The binder, an antibody Fv, covered a surface formed mostly by loops, with adjoining parts of helices and strands, on a bacterial transposase IS200-like domain-containing protein. All structures were computed rather than measured, as was every judgment of whether an edit strengthened, weakened or preserved binding.

Target: MPGPLHFSRRNLPHFRLDGASYFITWRLHPTQKELSETERDGVVAILRRFEGHRYRLHGYVVMNDHVHVMVEAVEPWRLHQILHSWKSFSAYTLQRRYGRLGSVWQDESFDRVIRDEAEYAEKRTYILNNPAKRWPNMAGYPWVWAVGE

Starting binder: VH: DVQLQESGPSLVKPSQTLSLTCSVTGDSVADGLNSWIRKFPGNRLEYMGYVMDEDQTGYNPSLKSRISITRDTSKNQYYLDLNSVTTEDTATYYCANGPLHYWGQGTLVTVSA VL: DIVLTQSPATLSVTPGNSVSLSCRASQSIGTSLHWYQQKSHESPRLLIKFASTLESGIPSRFSGSGSGTDFTLSINSVETEDFGMYFCQQTKKSNYTFGGGTKLEIK

In silico complex, binder last:
Amino acid sequence: MPGPLHFSRRNLPHFRLDGASYFITWRLHPTQKELSETERDGVVAILRRFEGHRYRLHGYVVMNDHVHVMVEAVEPWRLHQILHSWKSFSAYTLQRRYGRLGSVWQDESFDRVIRDEAEYAEKRTYILNNPAKRWPNMAGYPWVWAVGE
Amino acid sequence: DVQLQESGPSLVKPSQTLSLTCSVTGDSVADGLNSWIRKFPGNRLEYMGYVMDEDQTGYNPSLKSRISITRDTSKNQYYLDLNSVTTEDTATYYCANGPLHYWGQGTLVTVSA
Amino acid sequence: DIVLTQSPATLSVTPGNSVSLSCRASQSIGTSLHWYQQKSHESPRLLIKFASTLESGIPSRFSGSGSGTDFTLSINSVETEDFGMYFCQQTKKSNYTFGGGTKLEIK
Repeated sequence: MPGPLHFSRRNLPHFRLDGASYFITWRLHPTQKELSETERDGVVAILRRFEGHRYRLHGYVVMNDHVHVMVEAVEPWRLHQILHSWKSFSAYTLQRRYGRLGSVWQDESFDRVIRDEAEYAEKRTYILNNPAKRWPNMAGYPWVWAVGE
Repeated sequence: DVQLQESGPSLVKPSQTLSLTCSVTGDSVADGLNSWIRKFPGNRLEYMGYVMDEDQTGYNPSLKSRISITRDTSKNQYYLDLNSVTTEDTATYYCANGPLHYWGQGTLVTVSA
Repeated sequence: DIVLTQSPATLSVTPGNSVSLSCRASQSIGTSLHWYQQKSHESPRLLIKFASTLESGIPSRFSGSGSGTDFTLSINSVETEDFGMYFCQQTKKSNYTFGGGTKLEIK
């Protein structure tokens, strides 16, 4: 596929080629209740906290029981530092502000490098469509976003 | 709001060590990319280096043998030590939080015999 | 190191006219290029981040464009408060580097 990614005519096409992005997934611990709407607001705020300073977000979705993020780290910050910060601070916030007990997130997270434009478009579409796949009749899901949307 | 404030001597003799302190409020040095930047006469800016999580450092190669950047998270401060200064180290020194956003007001350090 | 070359070194302009300042990188840096203004006796002030994103509180007469190696800062209808130094900075690699600056001065 030539040139920049084709999410829509509003998308940010060819800067993708010069930067490494990662697709990341982590999940609630099995002992935890699903995230409430106010808790999802909190997680989104935490994902955005250091955008432009430590990382650039390309997209995210905060589902009822898991999170997907597309992200590019800003050197010298490394991906594992960014992910650790997100999980630790959100767990603390969910425990202290929202009363959760015990381990909030599973220890294991999935991450992979996005290697080319086709994979970038695929993961972007996956993130944007995740709510509709889970809840086919839902109109408007607030806790999803990607560049160009 | 995050604020950074440089402090230290304004005059240093050649061959001595230049030591500066950055005091940070509104954010934590433990979480920061705690940076030093200097501006020479003639308006050239030079990124000097940083200290971050786990006391990880990175230094400008031109300064690597002379520079040390350290932090004290209990005081929410970080420090610059530049050894063996010469008149060419005369500059305004800034502390800065990360690559983009919060700069201190800067402190002029003159190196003169 | 990634070298940033700014041109021109000095740009004389009558207030009300528009100008463009150039920054060229020695290798591709994507959009990891930022623009600062520094007036006499002040700290650098971020104007544009990531090549084209206007920082909050910066007047809309400032804009940025470019990617890869060639970048432009544009100022529509220069005002007297805009005179001073302008620097580009790259954050693609952690030994961050600055351009040599463009002095914007009254004609």

Residues were numbered sequentially along each chain, not by an antibody scheme. Each round edited the best design so far, called the template.

Round 1 combined L to D at heavy position 33 with Y to F at heavy position 50, and scoring suggested much poorer binding. Heavy L33 had packed against target P76 and W77, and heavy Y50 against P76. The variant had no reliable pose. A charge beside these nonpolar rings was plausibly costly, although the lost hydroxyl may also have mattered.

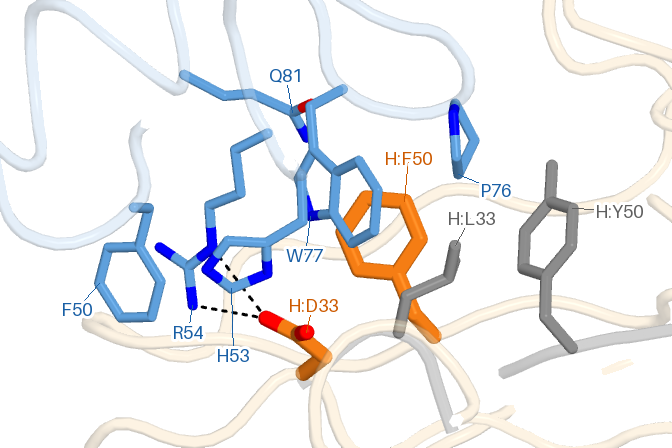
Heavy L to D at position 33 and Y to F at position 50 near target P76 and W77, with old side chains gray, new ones orange and target residues blue. In every panel, a dashed line is a polar contact in that particular model; some don't hold up in repeat predictions, and the text doesn't count them.

Round 2 made two light edits, S to G at position 94 and Y to F at position 96. Compared with the template, predicted affinity fell sharply. Both original residues had hydrogen-bonded to target E75, S94 through its own backbone and Y96 to the target's. No dependable pose remained, perhaps because phenylalanine lacks the bonding hydroxyl and glycine loosens a loop.

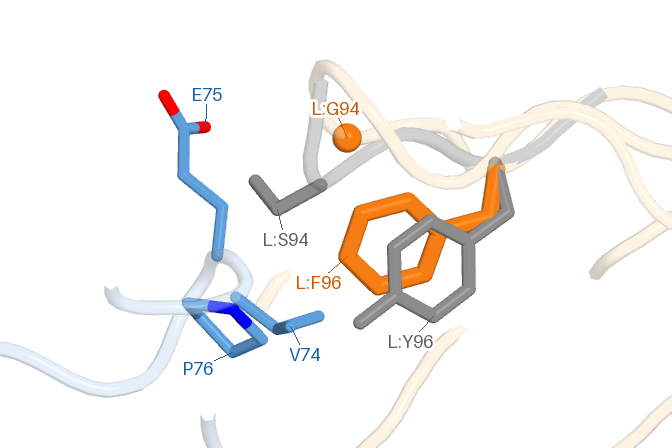
Light S to G at position 94 and Y to F at position 96, overlaid on the earlier pose beside target E75 and P76.

For round 3, Y to M at heavy position 50 with L to F at heavy position 100, the likely result was a large loss of affinity. Heavy Y50 had rested on target P76, while heavy L100 only grazed target G52. The variant could not be placed confidently. Losing an aromatic ring against proline was one possible cause.

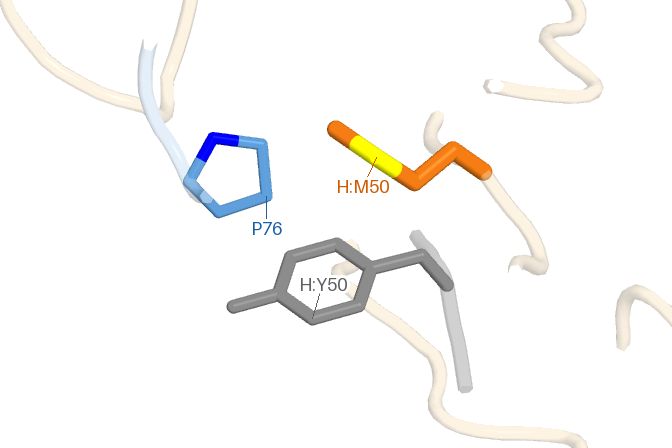
Heavy Y to M at position 50 beside target P76.

The round 4 variant, S to M at light position 94, was predicted to engage the target less strongly than the template. The serine had fitted against target E75 and P76. Methionine yielded no trustworthy pose, suggesting that a long side chain suited this spot poorly.

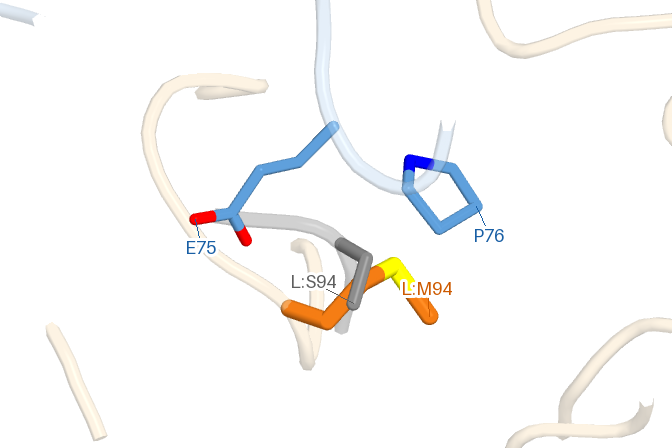
Light S to M at position 94 beside target E75 and P76.

After round 5, D to E at heavy position 53 with T to F at light position 31, expected affinity was greatly reduced. Heavy D53 had only brushed target W77, but light T31 had hydrogen-bonded to target R56, which a phenylalanine side chain cannot do. The pose became uncertain, and the starting design remained the template.

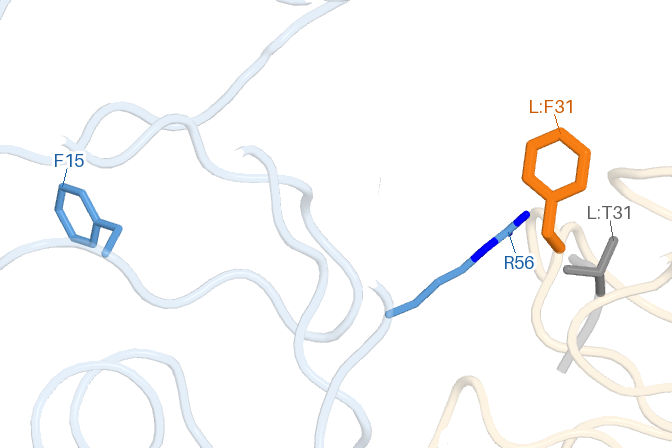
Light T to F at position 31 near target F15 and R56.

Round 6 paired D to L at heavy position 53 with S to V at light position 94, and scoring pointed to better binding. Heavy L53 packed on target W77, while heavy L33 lost its contact with that ring. Light V94 kept the backbone bond to target E75 and the packing on E75 and P76. Leucine probably suited the tryptophan better than aspartate had, though neither edit was tested alone. Both were carried forward.

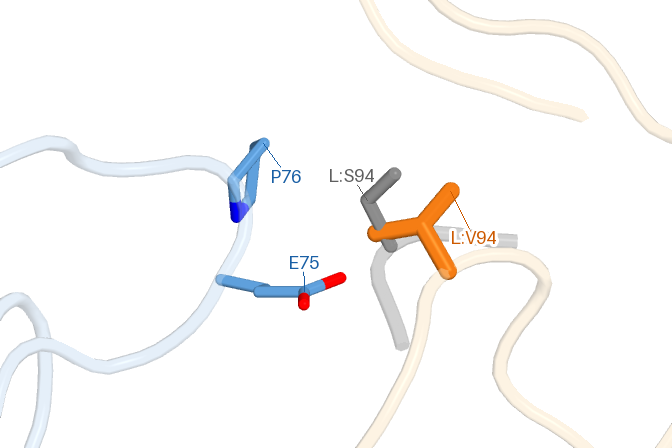
Light S to V at position 94 beside target E75 and P76.

In round 7, the binder carrying T to N at light position 91 showed a predicted gain in affinity over the template. The threonine had skimmed target V74, and the asparagine skimmed both V74 and E75. Such marginal contacts did not explain the gain. The edit joined the template.

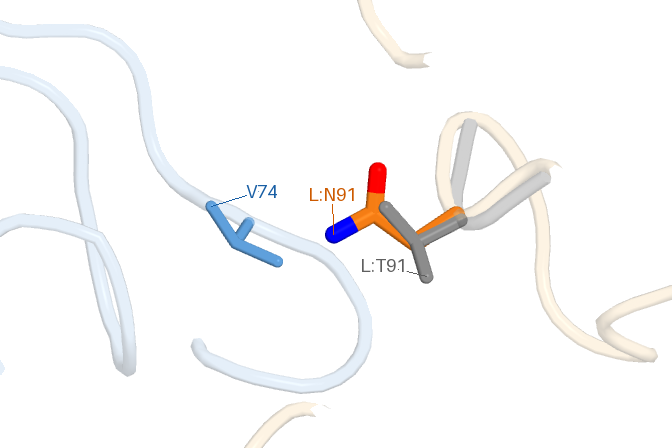
Light T to N at position 91 beside target V74.

Round 8, D to F at heavy position 31 with S to G at light position 32, probably cost a great deal of affinity. In the template, heavy D31 formed salt bridges with target R49 and R54 and packed on target F50. Phenylalanine kept only the backbone bond to R54, and the pose shifted, breaking the light chain's hydrogen bonds to target D18. Light position 32 made no steady contact either way, so the missing charge was the likelier cause.

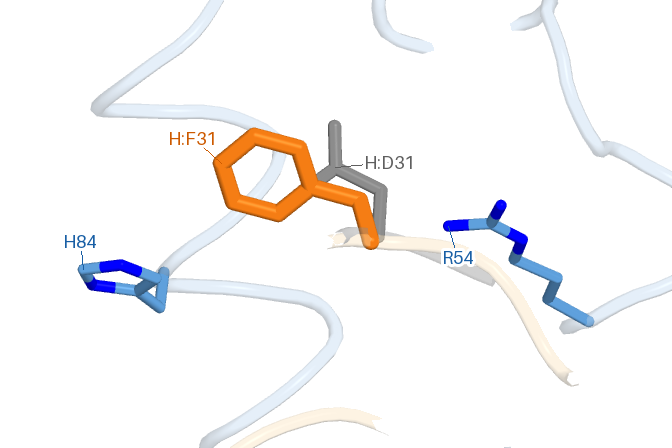
Heavy D to F at position 31 near target R54 and H84, with the old binder overlaid on the new pose.

The round 9 variant, with light edits G to L at position 30 and F to M at position 50, bound much less strongly in the model. Light L30 packed on target D18, which glycine had scarcely reached. Light F50 had lain against target G52 and R56, whereas methionine contacted E51 and G52. Light N91 gained contacts, but heavy D31 lost both salt bridges. The flat ring against R56 may have helped align the whole interface.

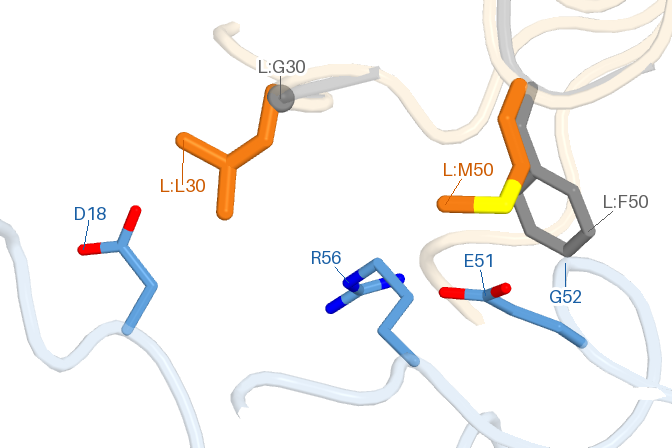
Light G to L at position 30 and F to M at position 50 near target D18, G52 and R56, with the old binder overlaid on the new pose.

Following Y to R at heavy position 50 and G to M at light position 30 in round 10, computed affinity was far lower. The tyrosine had packed on target P76, and the glycine had lain at the edge of target D18. No convincing pose emerged. Arginine was plausibly a poor partner for proline, but the added light-chain bulk could also have interfered.

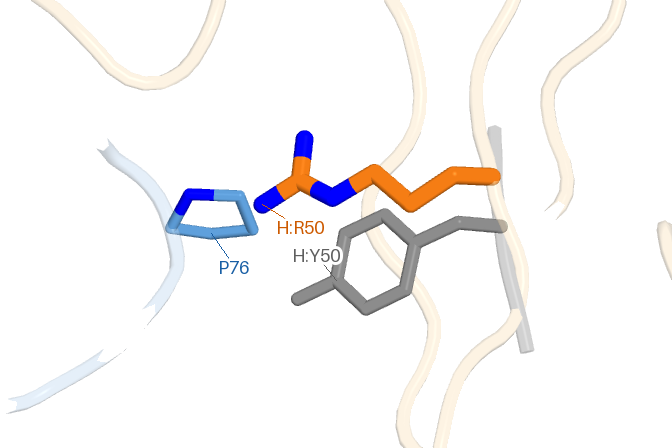
Heavy Y to R at position 50 beside target P76.

Scoring of round 11, G to S at heavy position 32 with F to I at light position 50, indicated much weaker binding. Heavy position 32 stayed marginal to target W77. Light I50, like methionine, traded target R56 for E51. The pose moved and both heavy D31 salt bridges disappeared, again suggesting that an aliphatic side chain could not replace the ring.

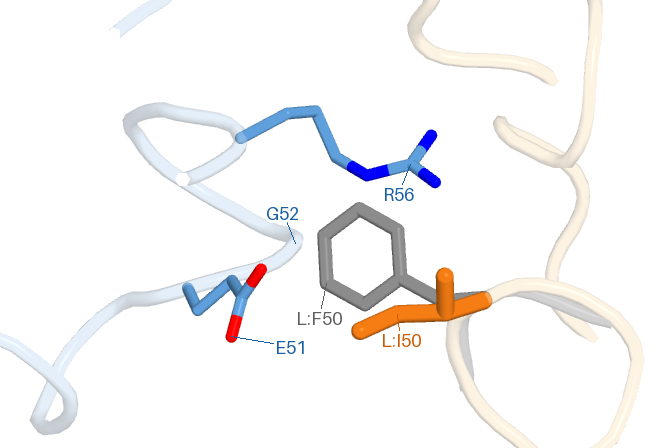
Light F to I at position 50 near target E51, G52 and R56, with the old binder overlaid on the new pose.

Round 12 made a single edit, F to Q at light position 50, and showed a large modelled loss of affinity against the template. Glutamine hydrogen-bonded to the backbone of target G52 but gave up R56. Light K92 gained a salt bridge to target E72, while heavy D31 lost both of its own. New polar contacts apparently could not compensate for removing the phenylalanine.

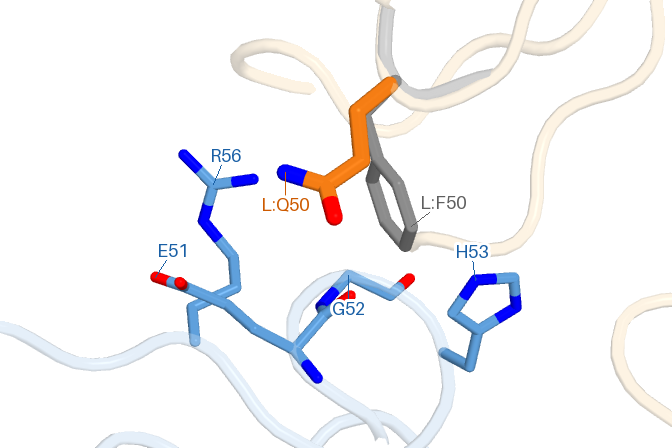
Light F to Q at position 50 near target G52 and R56, with the old binder overlaid on the new pose.

For round 13, P to S at heavy position 99 with K to N at light position 92, the prediction was a steep loss. Heavy P99 had packed on target G52 and H53; serine retained H53 and bonded to its backbone. Light K92 had held target D18 by a salt bridge and a hydrogen bond, whereas neutral asparagine hardly reached it. Heavy D31 also lost target R49. The broken charge pairs may have outweighed the new bond.

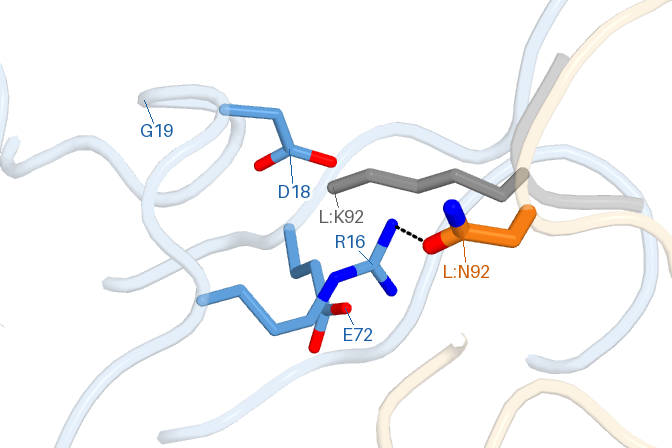
Light K to N at position 92 near target D18 and E72.

The round 14 variant, V to L at light position 94 with Y to F at light position 96, was expected to engage the target far more weakly. Both original residues had bonded to and packed on target E75, and no credible pose survived their replacement. Either the longer side chain or the missing hydroxyl could have been responsible, echoing rounds 4 and 2.

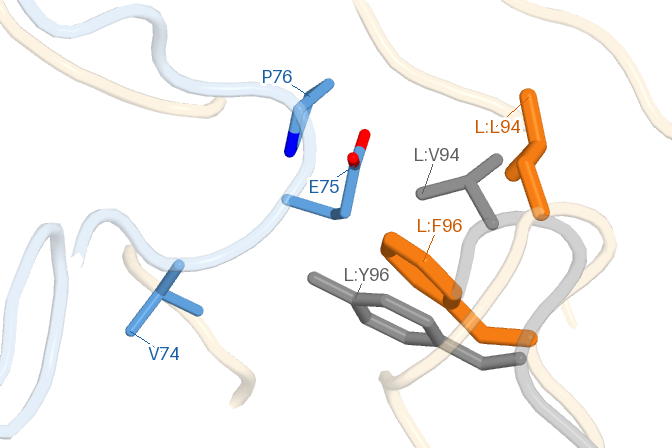
Light V to L at position 94 and Y to F at position 96 beside target E75 and P76.

After round 15, P to A at heavy position 99 with E to M at light position 55, predicted affinity was improved. Heavy A99 kept the packing on target H53 but not G52, and light position 55 had no steady contact before or after. Heavy L33 regained target W77, while heavy H101 lost target H53 and light T31 lost its bond to target D18. These exchanges gave no clear explanation. Both edits entered the template.

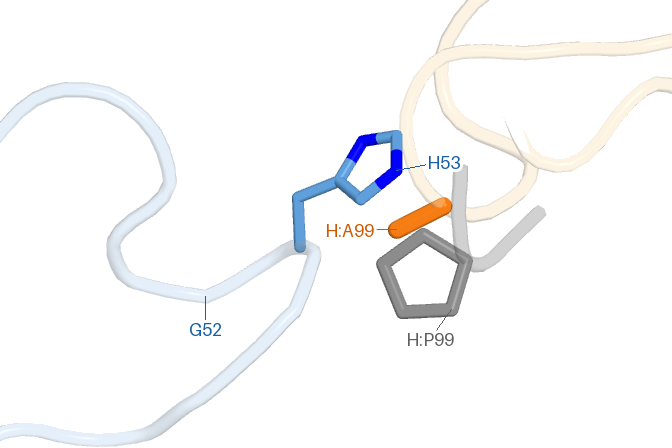
Heavy P to A at position 99 beside target G52 and H53.

Scoring of round 16, L to I at heavy position 33, suggested far poorer binding. Isoleucine still packed on target P76 and W77, but heavy D31 lost its salt bridges and its packing on target F50. Branching nearer the backbone may have displaced the loop that carries both heavy residues.

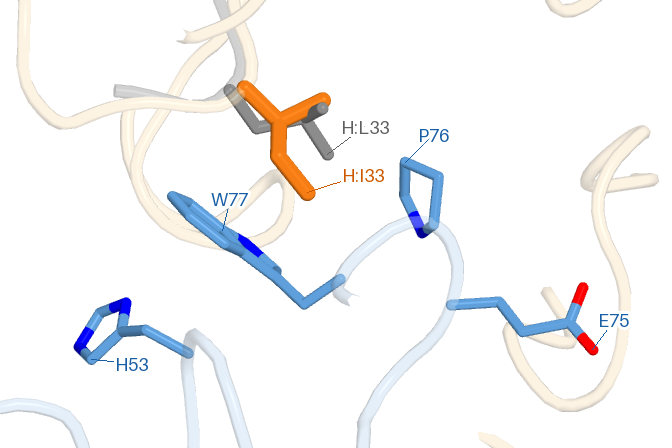
Heavy L to I at position 33 beside target P76 and W77.

In round 17, the binder carrying M to W at heavy position 52 showed a large computed drop relative to the template. Methionine had fitted against target P76 and W77. Tryptophan left the pose unresolved, possibly because its rigid bulk crowded those rings.

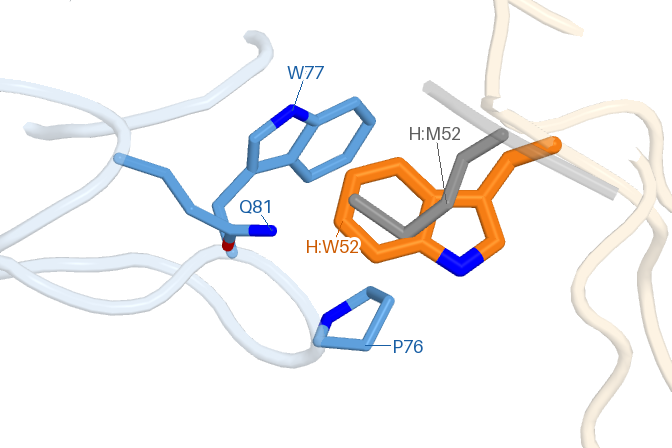
Heavy M to W at position 52 near target P76, W77 and Q81.

The best design came from round 15. It carried heavy L53 and A99 and light M55, N91 and V94, had a confidently modelled interface, and was predicted to bind far better than the start.

Final binder: VH: DVQLQESGPSLVKPSQTLSLTCSVTGDSVADGLNSWIRKFPGNRLEYMGYVMLEDQTGYNPSLKSRISITRDTSKNQYYLDLNSVTTEDTATYYCANGALHYWGQGTLVTVSA VL: DIVLTQSPATLSVTPGNSVSLSCRASQSIGTSLHWYQQKSHESPRLLIKFASTLMSGIPSRFSGSGSGTDFTLSINSVETEDFGMYFCQQNKKVNYTFGGGTKLEIK

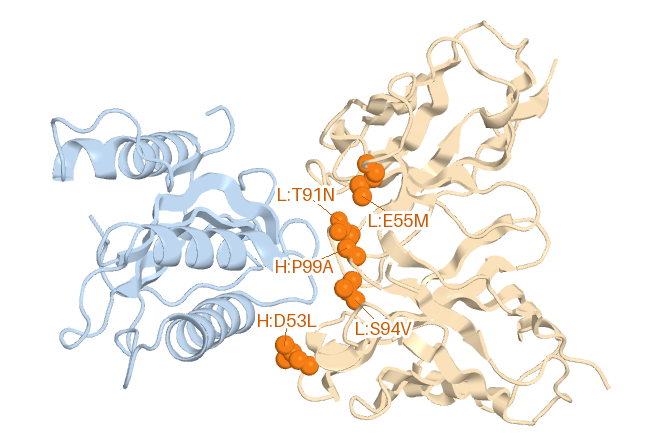
The final complex, with the target pale blue, the binder pale orange and side chains that differ from the start as orange spheres.

Overall, the predictions favored close nonpolar packing around target P76 and W77, supplied by heavy L33, Y50, M52 and L53. They favored an acid at heavy position 31 for target R49 and R54, and a small residue at heavy position 99 against target H53. On the light chain, they favored an aromatic ring at position 50 against target G52 and R56, with T31 bonding to R56. At target E75, they preferred compact light V94 and the hydroxyl-bearing light Y96, with N91 nearby. Several of these preferences rested on paired edits.

The predictions disfavored long side chains at light position 94, nonaromatic ones at light position 50, tryptophan at heavy position 52 and even isoleucine at heavy position 33. Every variant that lost a heavy D31 salt bridge was predicted to bind much worse, whatever contacts it gained elsewhere.